The starting design is a nanobody modelled against a DUF4174 domain-containing protein from Alphaproteobacteria. All the structures and binding outcomes here are predictions, and none has been measured.

Target: MPDDPLGRYRWQSRILLLFAPNPDDPAIRQQLDLLRAESAGARERDLLVVLVVADSARTLDGGRIGARDALRARFAAPADRFRVVLVGKDGGAKLSSDQPIAAGRLFRTIDRMPMRRREMGGAQGE

Starting nanobody: QVQLQESGGGLVQPGGSLRLSCAASGSTSSIFVMGWYRQVPGKERELVATINNDGDTGFADSARGRFTISRGNAKNTVYLQMNNLKPEDTAVYYCWSSYFDSDFGGTWGQGTQVTVSS

This is the structural model for those sequences.
Amino acid sequence: MPDDPLGRYRWQSRILLLFAPNPDDPAIRQQLDLLRAESAGARERDLLVVLVVADSARTLDGGRIGARDALRARFAAPADRFRVVLVGKDGGAKLSSDQPIAAGRLFRTIDRMPMRRREMGGAQGE
Amino acid sequence: QVQLQESGGGLVQPGGSLRLSCAASGSTSSIFVMGWYRQVPGKERELVATINNDGDTGFADSARGRFTISRGNAKNTVYLQMNNLKPEDTAVYYCWSSYFDSDFGGTWGQGTQVTVSS
């Protein structure tokens, strides 16, 4: 049932949605640079970045998400400025900002989520 | 935790209007987005409209142009103004909010019935 634009990621990935009016918005690059510096931590937390710009929503490797307008509507994202939204594995918005968010803040926010706490408990086992 | 309480549903003739209200209580400072979904029996809930803390809005195609969404002065209340109602707008309308520490994409109100008689 595709009534959730991010449904295929539900329970698999956390999503960092980057909304901007065009792909050249400098806040996009700033956000990506912050995450690139901490890529291992982002991968450990199953964090996927989705760019919602111009007429498309895409993962960083170019994979199309579709439903750009539905994503904007669901999160009430502005059409005329940068907005970043952290979405949990449950599909809910957990953090948002008009400015890029430091990776440490993203990770601390993720680490308080119930699903993440369970993951860390399971990862301790070996 | 956030609790949501809807009001304003009822029976209305086609072409009529209703205003739904949703009051949030509890940890309301952690709310990022509030809005409305609706559900026809036997179908999934579908988005109607959303509003964020800055006043930006989002609408499903079926609501665009006929419905507006706004916040009250205290910002813990959200209103859905529904104009030019049609029989296909008949549904249970649920207030929804996404906030920090929610577990299932947010929290839901109990729902309010809107019936548009043909």

Residues are numbered sequentially along each chain, without an antibody numbering scheme. The binder's CDR1 places Phe32 against the target's Ala93, Lys94 and Leu95. In CDR2, Thr50 and Asn52 hydrogen-bond to the backbone of the target's Ala73 and Ala76, while Asp54 and Asp56 form salt bridges with its Arg81 and Arg83. CDR3 runs along the target's Asp90, Ala93 and Lys94, with binder residues Phe100 against Arg112 and Phe104 against Trp11. Each new design is made from the best design so far.

The first design carries D56W in CDR2, replacing an aspartate that rests on the target's Pro78 and pairs with Arg81 and Arg83. Benchmarked against the start, it ranks far lower for predicted binding. No reliable pose emerges. Trading a small anion for a bulky ring probably gives up the attraction to the arginines with nothing to compensate.

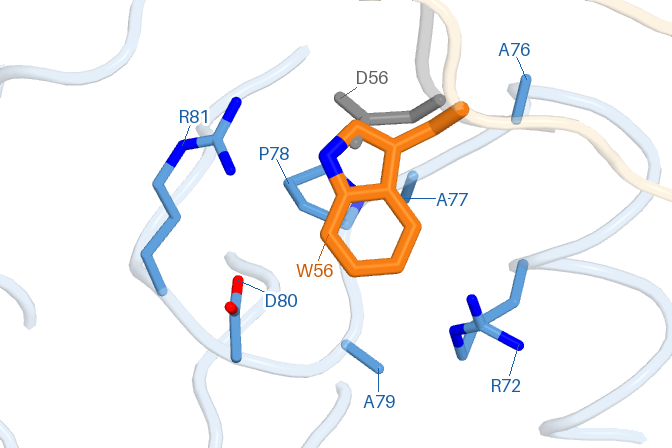
D56W near the target's Pro78 and Arg81, with the old side chain gray, the new one orange and target residues blue. Only one of the repeated predictions is pictured each time, with dashes for its possible hydrogen bonds; the description keeps to bonds found in a majority of the models.

S102Y+D103H+G105Y alters CDR3, where Ser102 hydrogen-bonds to the target's Lys94, Asp103 grazes Asp90, Lys94 and Pro114, and Gly105 makes backbone hydrogen bonds with Asp90. The computed verdict is strongly detrimental. The binder finds no convincing placement. Three rings may crowd a loop that lies close to the target, though none can be blamed individually.

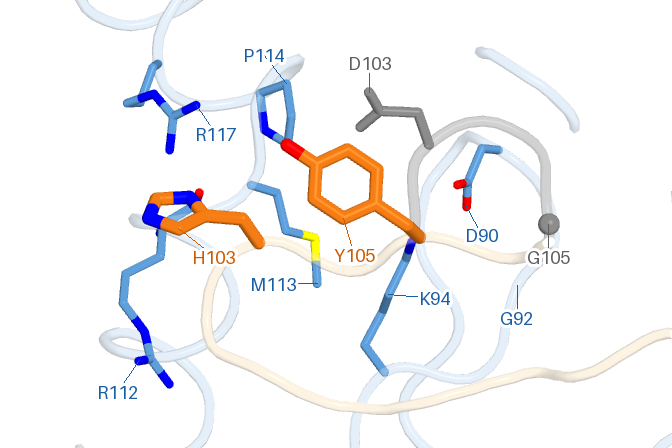
G105Y and D103H, laid onto the earlier pose, near the target's Asp90, Lys94 and Pro114.

D103E lengthens that same lightly engaged aspartate by one methylene. Following this substitution, the target is predicted to be bound far better than by the start. Glu103 packs against the target's Pro114 and Phe100 gains contact with Ala93, although Ser98 and Gly105 each lose a hydrogen bond. The extra reach plausibly lets the loop settle against the Pro114 helix while keeping its charge. This becomes the best design so far.

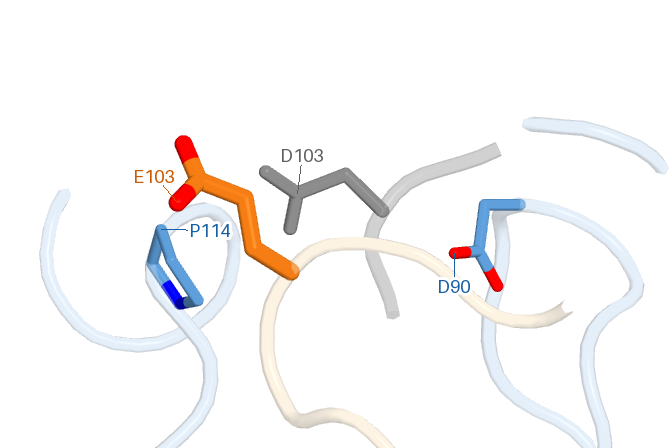
D103E beside the target's Asp90 and Pro114.

F32S+T50I changes CDR1 and CDR2. Phe32 now lies against the target's Phe75, Val85, Ala93 and Ser96, while Thr50 bonds to the Ala73 backbone and leans on Arg74. If the pair is introduced, the prediction for binding is severe impairment. The model gives no dependable pose. Serine offers little nonpolar surface and isoleucine lacks threonine's hydroxyl, so either could be responsible.

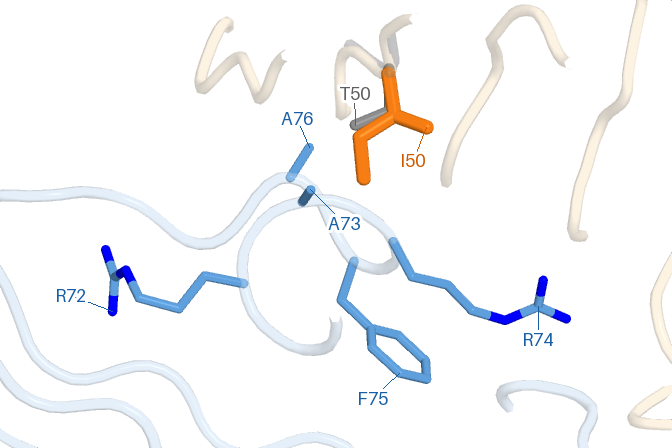
T50I, laid onto the earlier pose, beside the target's Ala73 and Arg74.

T50D+F104W replaces that threonine again, along with a CDR3 phenylalanine that now only brushes the target's Asp90 and Lys94. Against the best design so far, the variant ranks far lower for predicted binding. The nanobody adopts a different pose: Asp50 meets the target's Ser56 and Arg58, and Trp104 lies among Ile28, Leu32, Leu51 and Leu60, with a backbone hydrogen bond to Arg29. These contacts look attractive, but they apparently cannot replace the original interface.

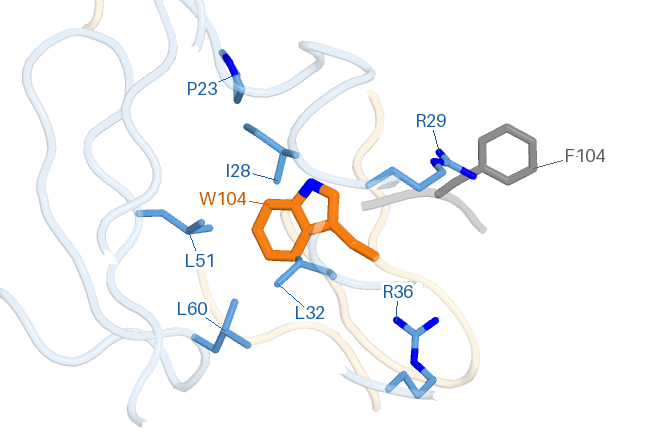
F104W among the target's Ile28, Arg29, Leu32, Leu51 and Leu60, with the old binder laid onto the new pose.

N52T replaces the CDR2 asparagine that packs against the target's Ala76 and bonds to its backbone. The modelled verdict is detrimental. Thr52 only skims Phe75 and Ala76, and the binder's Asp54 loses both arginine salt bridges, despite some new CDR3 contacts. In this setting, the shorter side chain seems unable to hold CDR2 in the same place.

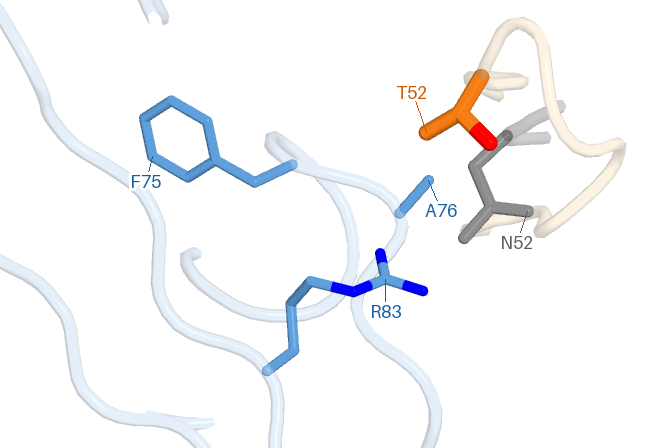
N52T near the target's Phe75, Ala76 and Arg83.

D56L removes the aspartate that, in the best design so far, touches the target's Pro78 and pairs with Arg81. Following this change, the target is expected to be bound far worse. No trustworthy pose is found. Leucine is close to aspartate in shape, which suggests that this design depends on the charge.

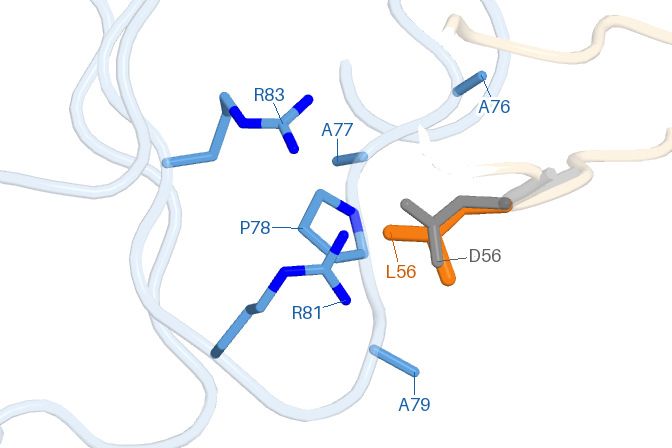
D56L, laid onto the earlier pose, near the target's Pro78, Arg81 and Arg83.

F32L+T50Y+S102N touches all three CDRs. It replaces Phe32 at the target's Phe75 and Val85 patch, Thr50 at Ala73, and Ser102, which now lightly contacts Lys94 and the stretch from Arg112 to Pro114. If these are introduced, predicted binding is greatly impaired. The placement becomes uncertain. Tyrosine may be too large for threonine's spot against the backbone, but its effect cannot be separated from the others.

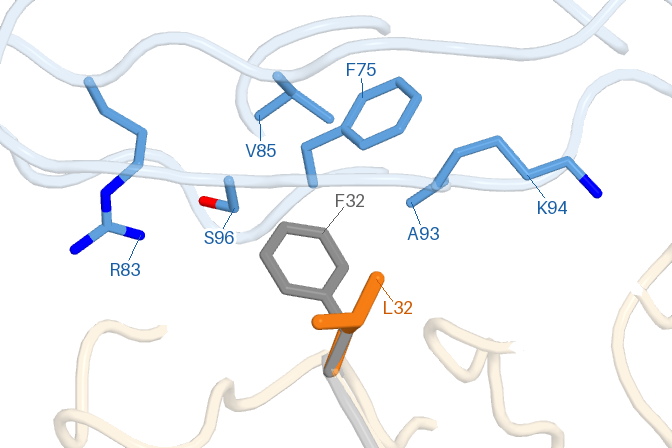
F32L, laid onto the earlier pose, near the target's Phe75, Val85, Ala93 and Ser96.

D56I+S102T puts branched side chains in place of the aspartate at the target's Arg81 and the loosely held serine near Lys94. Benchmarked against the best design so far, it ranks far lower in the predictions. It has no well-supported pose. Again the salt bridge is removed with no evident replacement, although Thr102 may contribute.

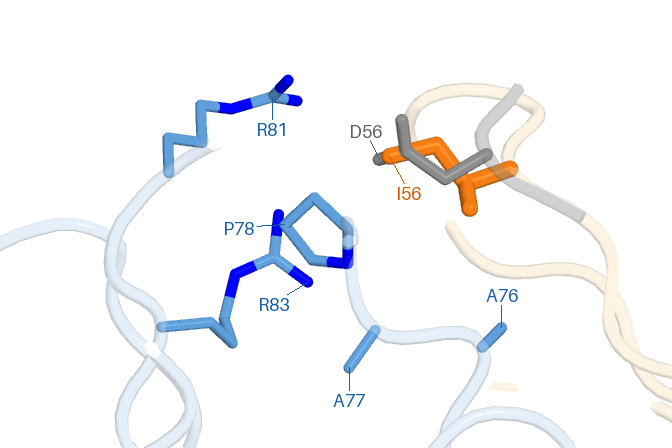
D56I near the target's Pro78, Arg81 and Arg83.

D56T+D101L+F104Y changes Asp56 together with CDR3's Asp101, which makes a backbone hydrogen bond with the target's Lys94, and Phe104, which grazes Asp90 and Lys94. The computed verdict is heavily detrimental. The complex cannot be modelled with confidence. Removing two negative charges is a plausible liability on a surface so rich in arginine and lysine.

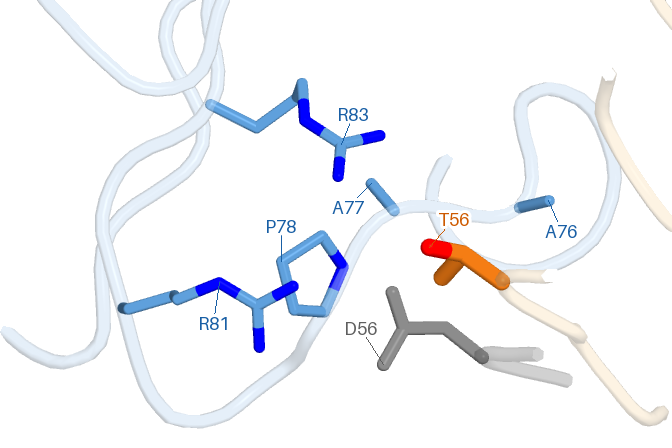
D56T near the target's Pro78, Arg81 and Arg83.

T57L replaces a CDR2 threonine in faint contact with the target's Ala76 and Ala77. Following this substitution, the target is predicted to be bound far worse than by the best design so far. Leu57 touches the same two alanines just as faintly, so the contacts do not explain the drop.

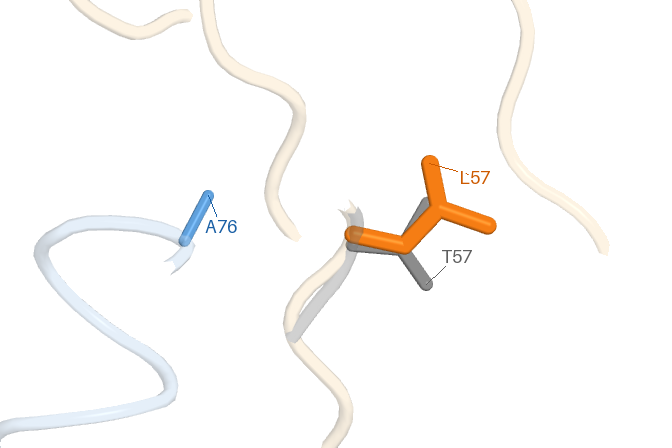
T57L beside the target's Ala76.

D56L+S98D takes the aspartate away from the target's Pro78 and Arg81 and puts one in CDR3, where Ser98 hardly reaches Ala93. If both are introduced, the prediction for binding is improvement. Leu56 keeps the Pro78 contact. The binder's new Asp98 forms a salt bridge with the target's Arg74, packs against Gly92 and Ala93, and bonds to the Ala93 backbone. Gly105 regains a hydrogen bond to Asp90, while Asp54 lets go of Arg81.

Since D56L alone ranks far lower on the same background, S98D is what makes the difference. It probably provides a new charged anchor that makes the one at position 56 dispensable. Both substitutions are carried forward.

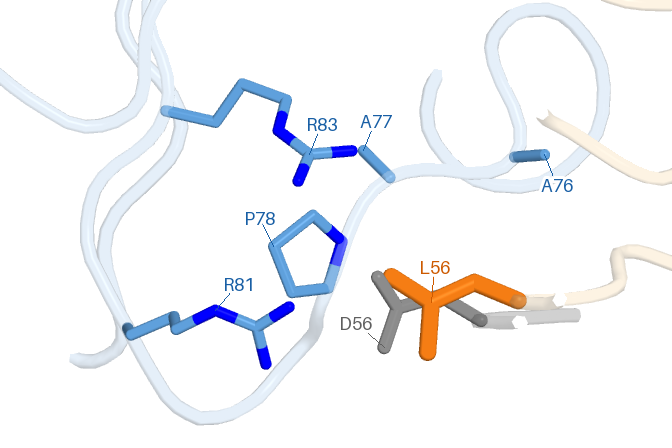
D56L near the target's Pro78, Arg81 and Arg83.

F32V+N52T+F104T shrinks three side chains. Phe32 sits on the target's Val85, Ala93 and Ser96, Asn52 bonds to Ala76, and Phe104 makes backbone hydrogen bonds with Arg10 and Asp90. Compared with the best design so far, the variant ranks higher for predicted binding. Val32 packs against Ala93 and Lys94, Thr52 makes only light contact, and Thr104 keeps the bond to Arg10. Elsewhere, the binder's Leu47 reaches Arg74 and Leu56 reaches Arg83, while Phe100 trades packing on Ala93 and Leu95 for a backbone bond with Lys94.

Smaller side chains may let the surfaces reseat, but no single substitution can take the credit. N52T is unfavorable alone on an earlier background, so it may depend on context or simply be outweighed here. All three are carried forward.

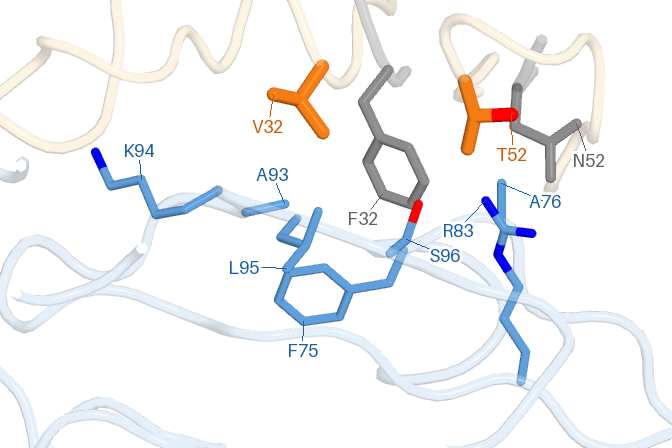
F32V and N52T near the target's Phe75, Ala76, Ala93 and Lys94.

D98M+F100T+G105Q alters three CDR3 contacts: Asp98 at the target's Arg74 and Ala93, Phe100 against Lys94, Thr109, Arg112 and Met113, and Gly105 at Asp90. The predicted verdict is sharply detrimental. No credible pose remains. Methionine cannot form the salt bridge and threonine covers far less surface than phenylalanine, so several losses probably add up.

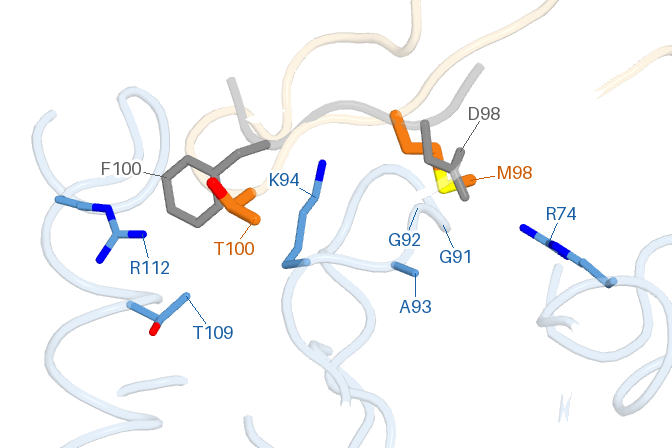
D98M and F100T near the target's Arg74, Ala93, Lys94, Thr109 and Arg112.

D54L+D98M+G105D replaces the binder's Asp98 and Gly105 again, along with Asp54, which pairs with the target's Arg83 but also lies near the target's own Asp98. Following these changes, the target is expected to be bound far worse. The binding position is unresolved. Any relief from repulsion at position 54 is probably outweighed by losing two salt bridges and placing an acid beside the target's Asp90.

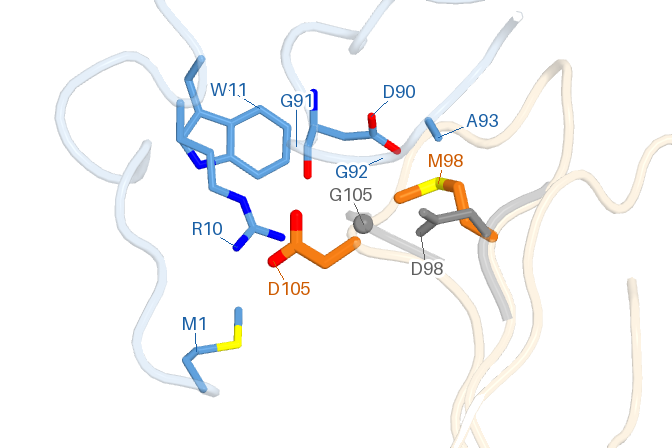
D98M and G105D, laid onto the earlier pose, near the target's Arg10, Asp90 and Ala93.

W96R replaces the tryptophan at the base of CDR3 that packs against the target's Arg74. If it is introduced, the prediction for binding is essentially no change. Arg96 brings a like charge close to Arg74, and the binder's Asp98 and Phe100 each lose a contact. However, Glu103 gains a salt bridge with the target's Arg14 and contacts with Gly88 and Lys89. The gains and losses may cancel, and Trp96 is kept.

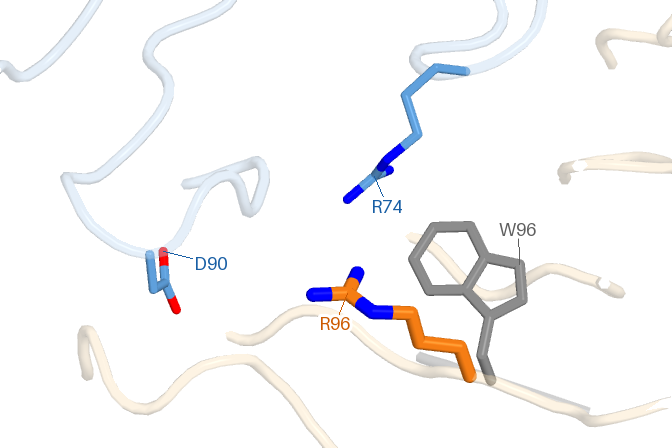
W96R near the target's Arg74 and Asp90.

D54K+D98E+G105L reverses the charge facing the target's Arg83, lengthens the acid paired with Arg74, and replaces the glycine bonded to Asp90. Benchmarked against the best design so far, it ranks far lower for predicted binding. The model settles on no reliable pose. Lysine could repel Arg83, glutamate could overshoot a snug site, and leucine could crowd the loop, but these possibilities are not tested separately.

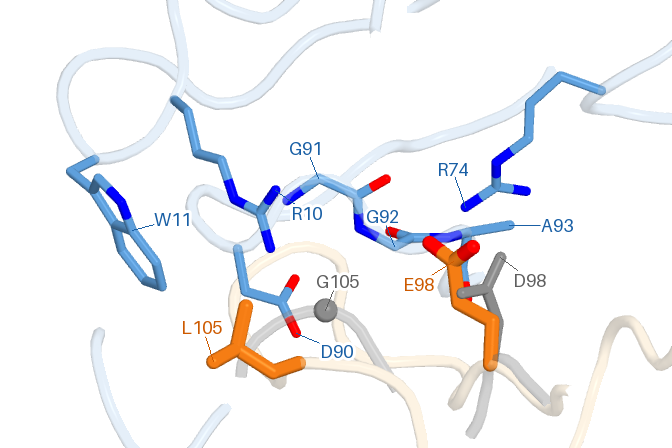
D98E and G105L, laid onto the earlier pose, near the target's Arg74, Asp90 and Ala93.

The best design overall is therefore F32V+N52T+D56L+S98D+D103E+F104T. It has a confidently modelled interface and ranks far above the start for predicted binding.

Final nanobody: QVQLQESGGGLVQPGGSLRLSCAASGSTSSIVVMGWYRQVPGKERELVATITNDGLTGFADSARGRFTISRGNAKNTVYLQMNNLKPEDTAVYYCWSDYFDSETGGTWGQGTQVTVSS

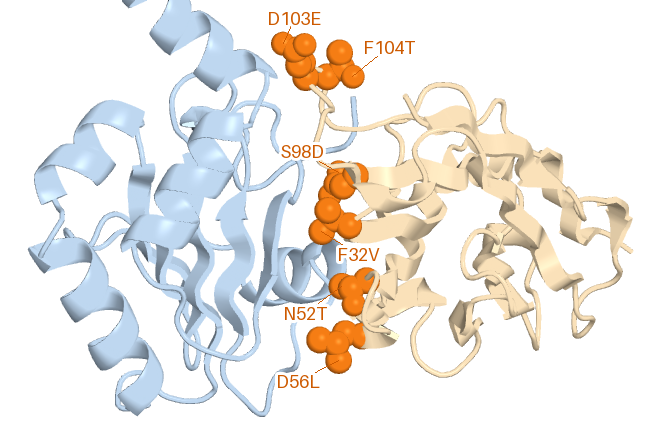
The whole final complex, with the target pale blue, the binder pale orange and the side chains that differ from the start as orange spheres.

On this target, the predictions favor well-placed acids facing arginines. The binder's Asp98 pairs with Arg74 and bonds to the Ala93 backbone, Asp54 pairs with Arg83, and Glu103 lies against Pro114 and, in the final model, pairs with Arg118. Around them, the favored design has nonpolar packing from Val32 on the target's Ala93 and Lys94, Leu47 on Ala73 and Arg74, and Phe100 between Lys94 and the Arg112 helix. It also keeps small residues at close approaches: Thr50 at the target's Ala73, and Ser102 and Gly105 at Asp90.

The predictions argue against removing the binder's Asp56 without another anchor such as Asp98, and against leucine at position 57. Every design that replaces Thr50, Ser102, Gly105 or the acquired Asp98 also ranks far lower, though always alongside other substitutions. What the models favor is keeping CDR3 close along the target's Asp90 to Lys94 stretch, without added bulk, with acidic side chains reaching the arginines around it.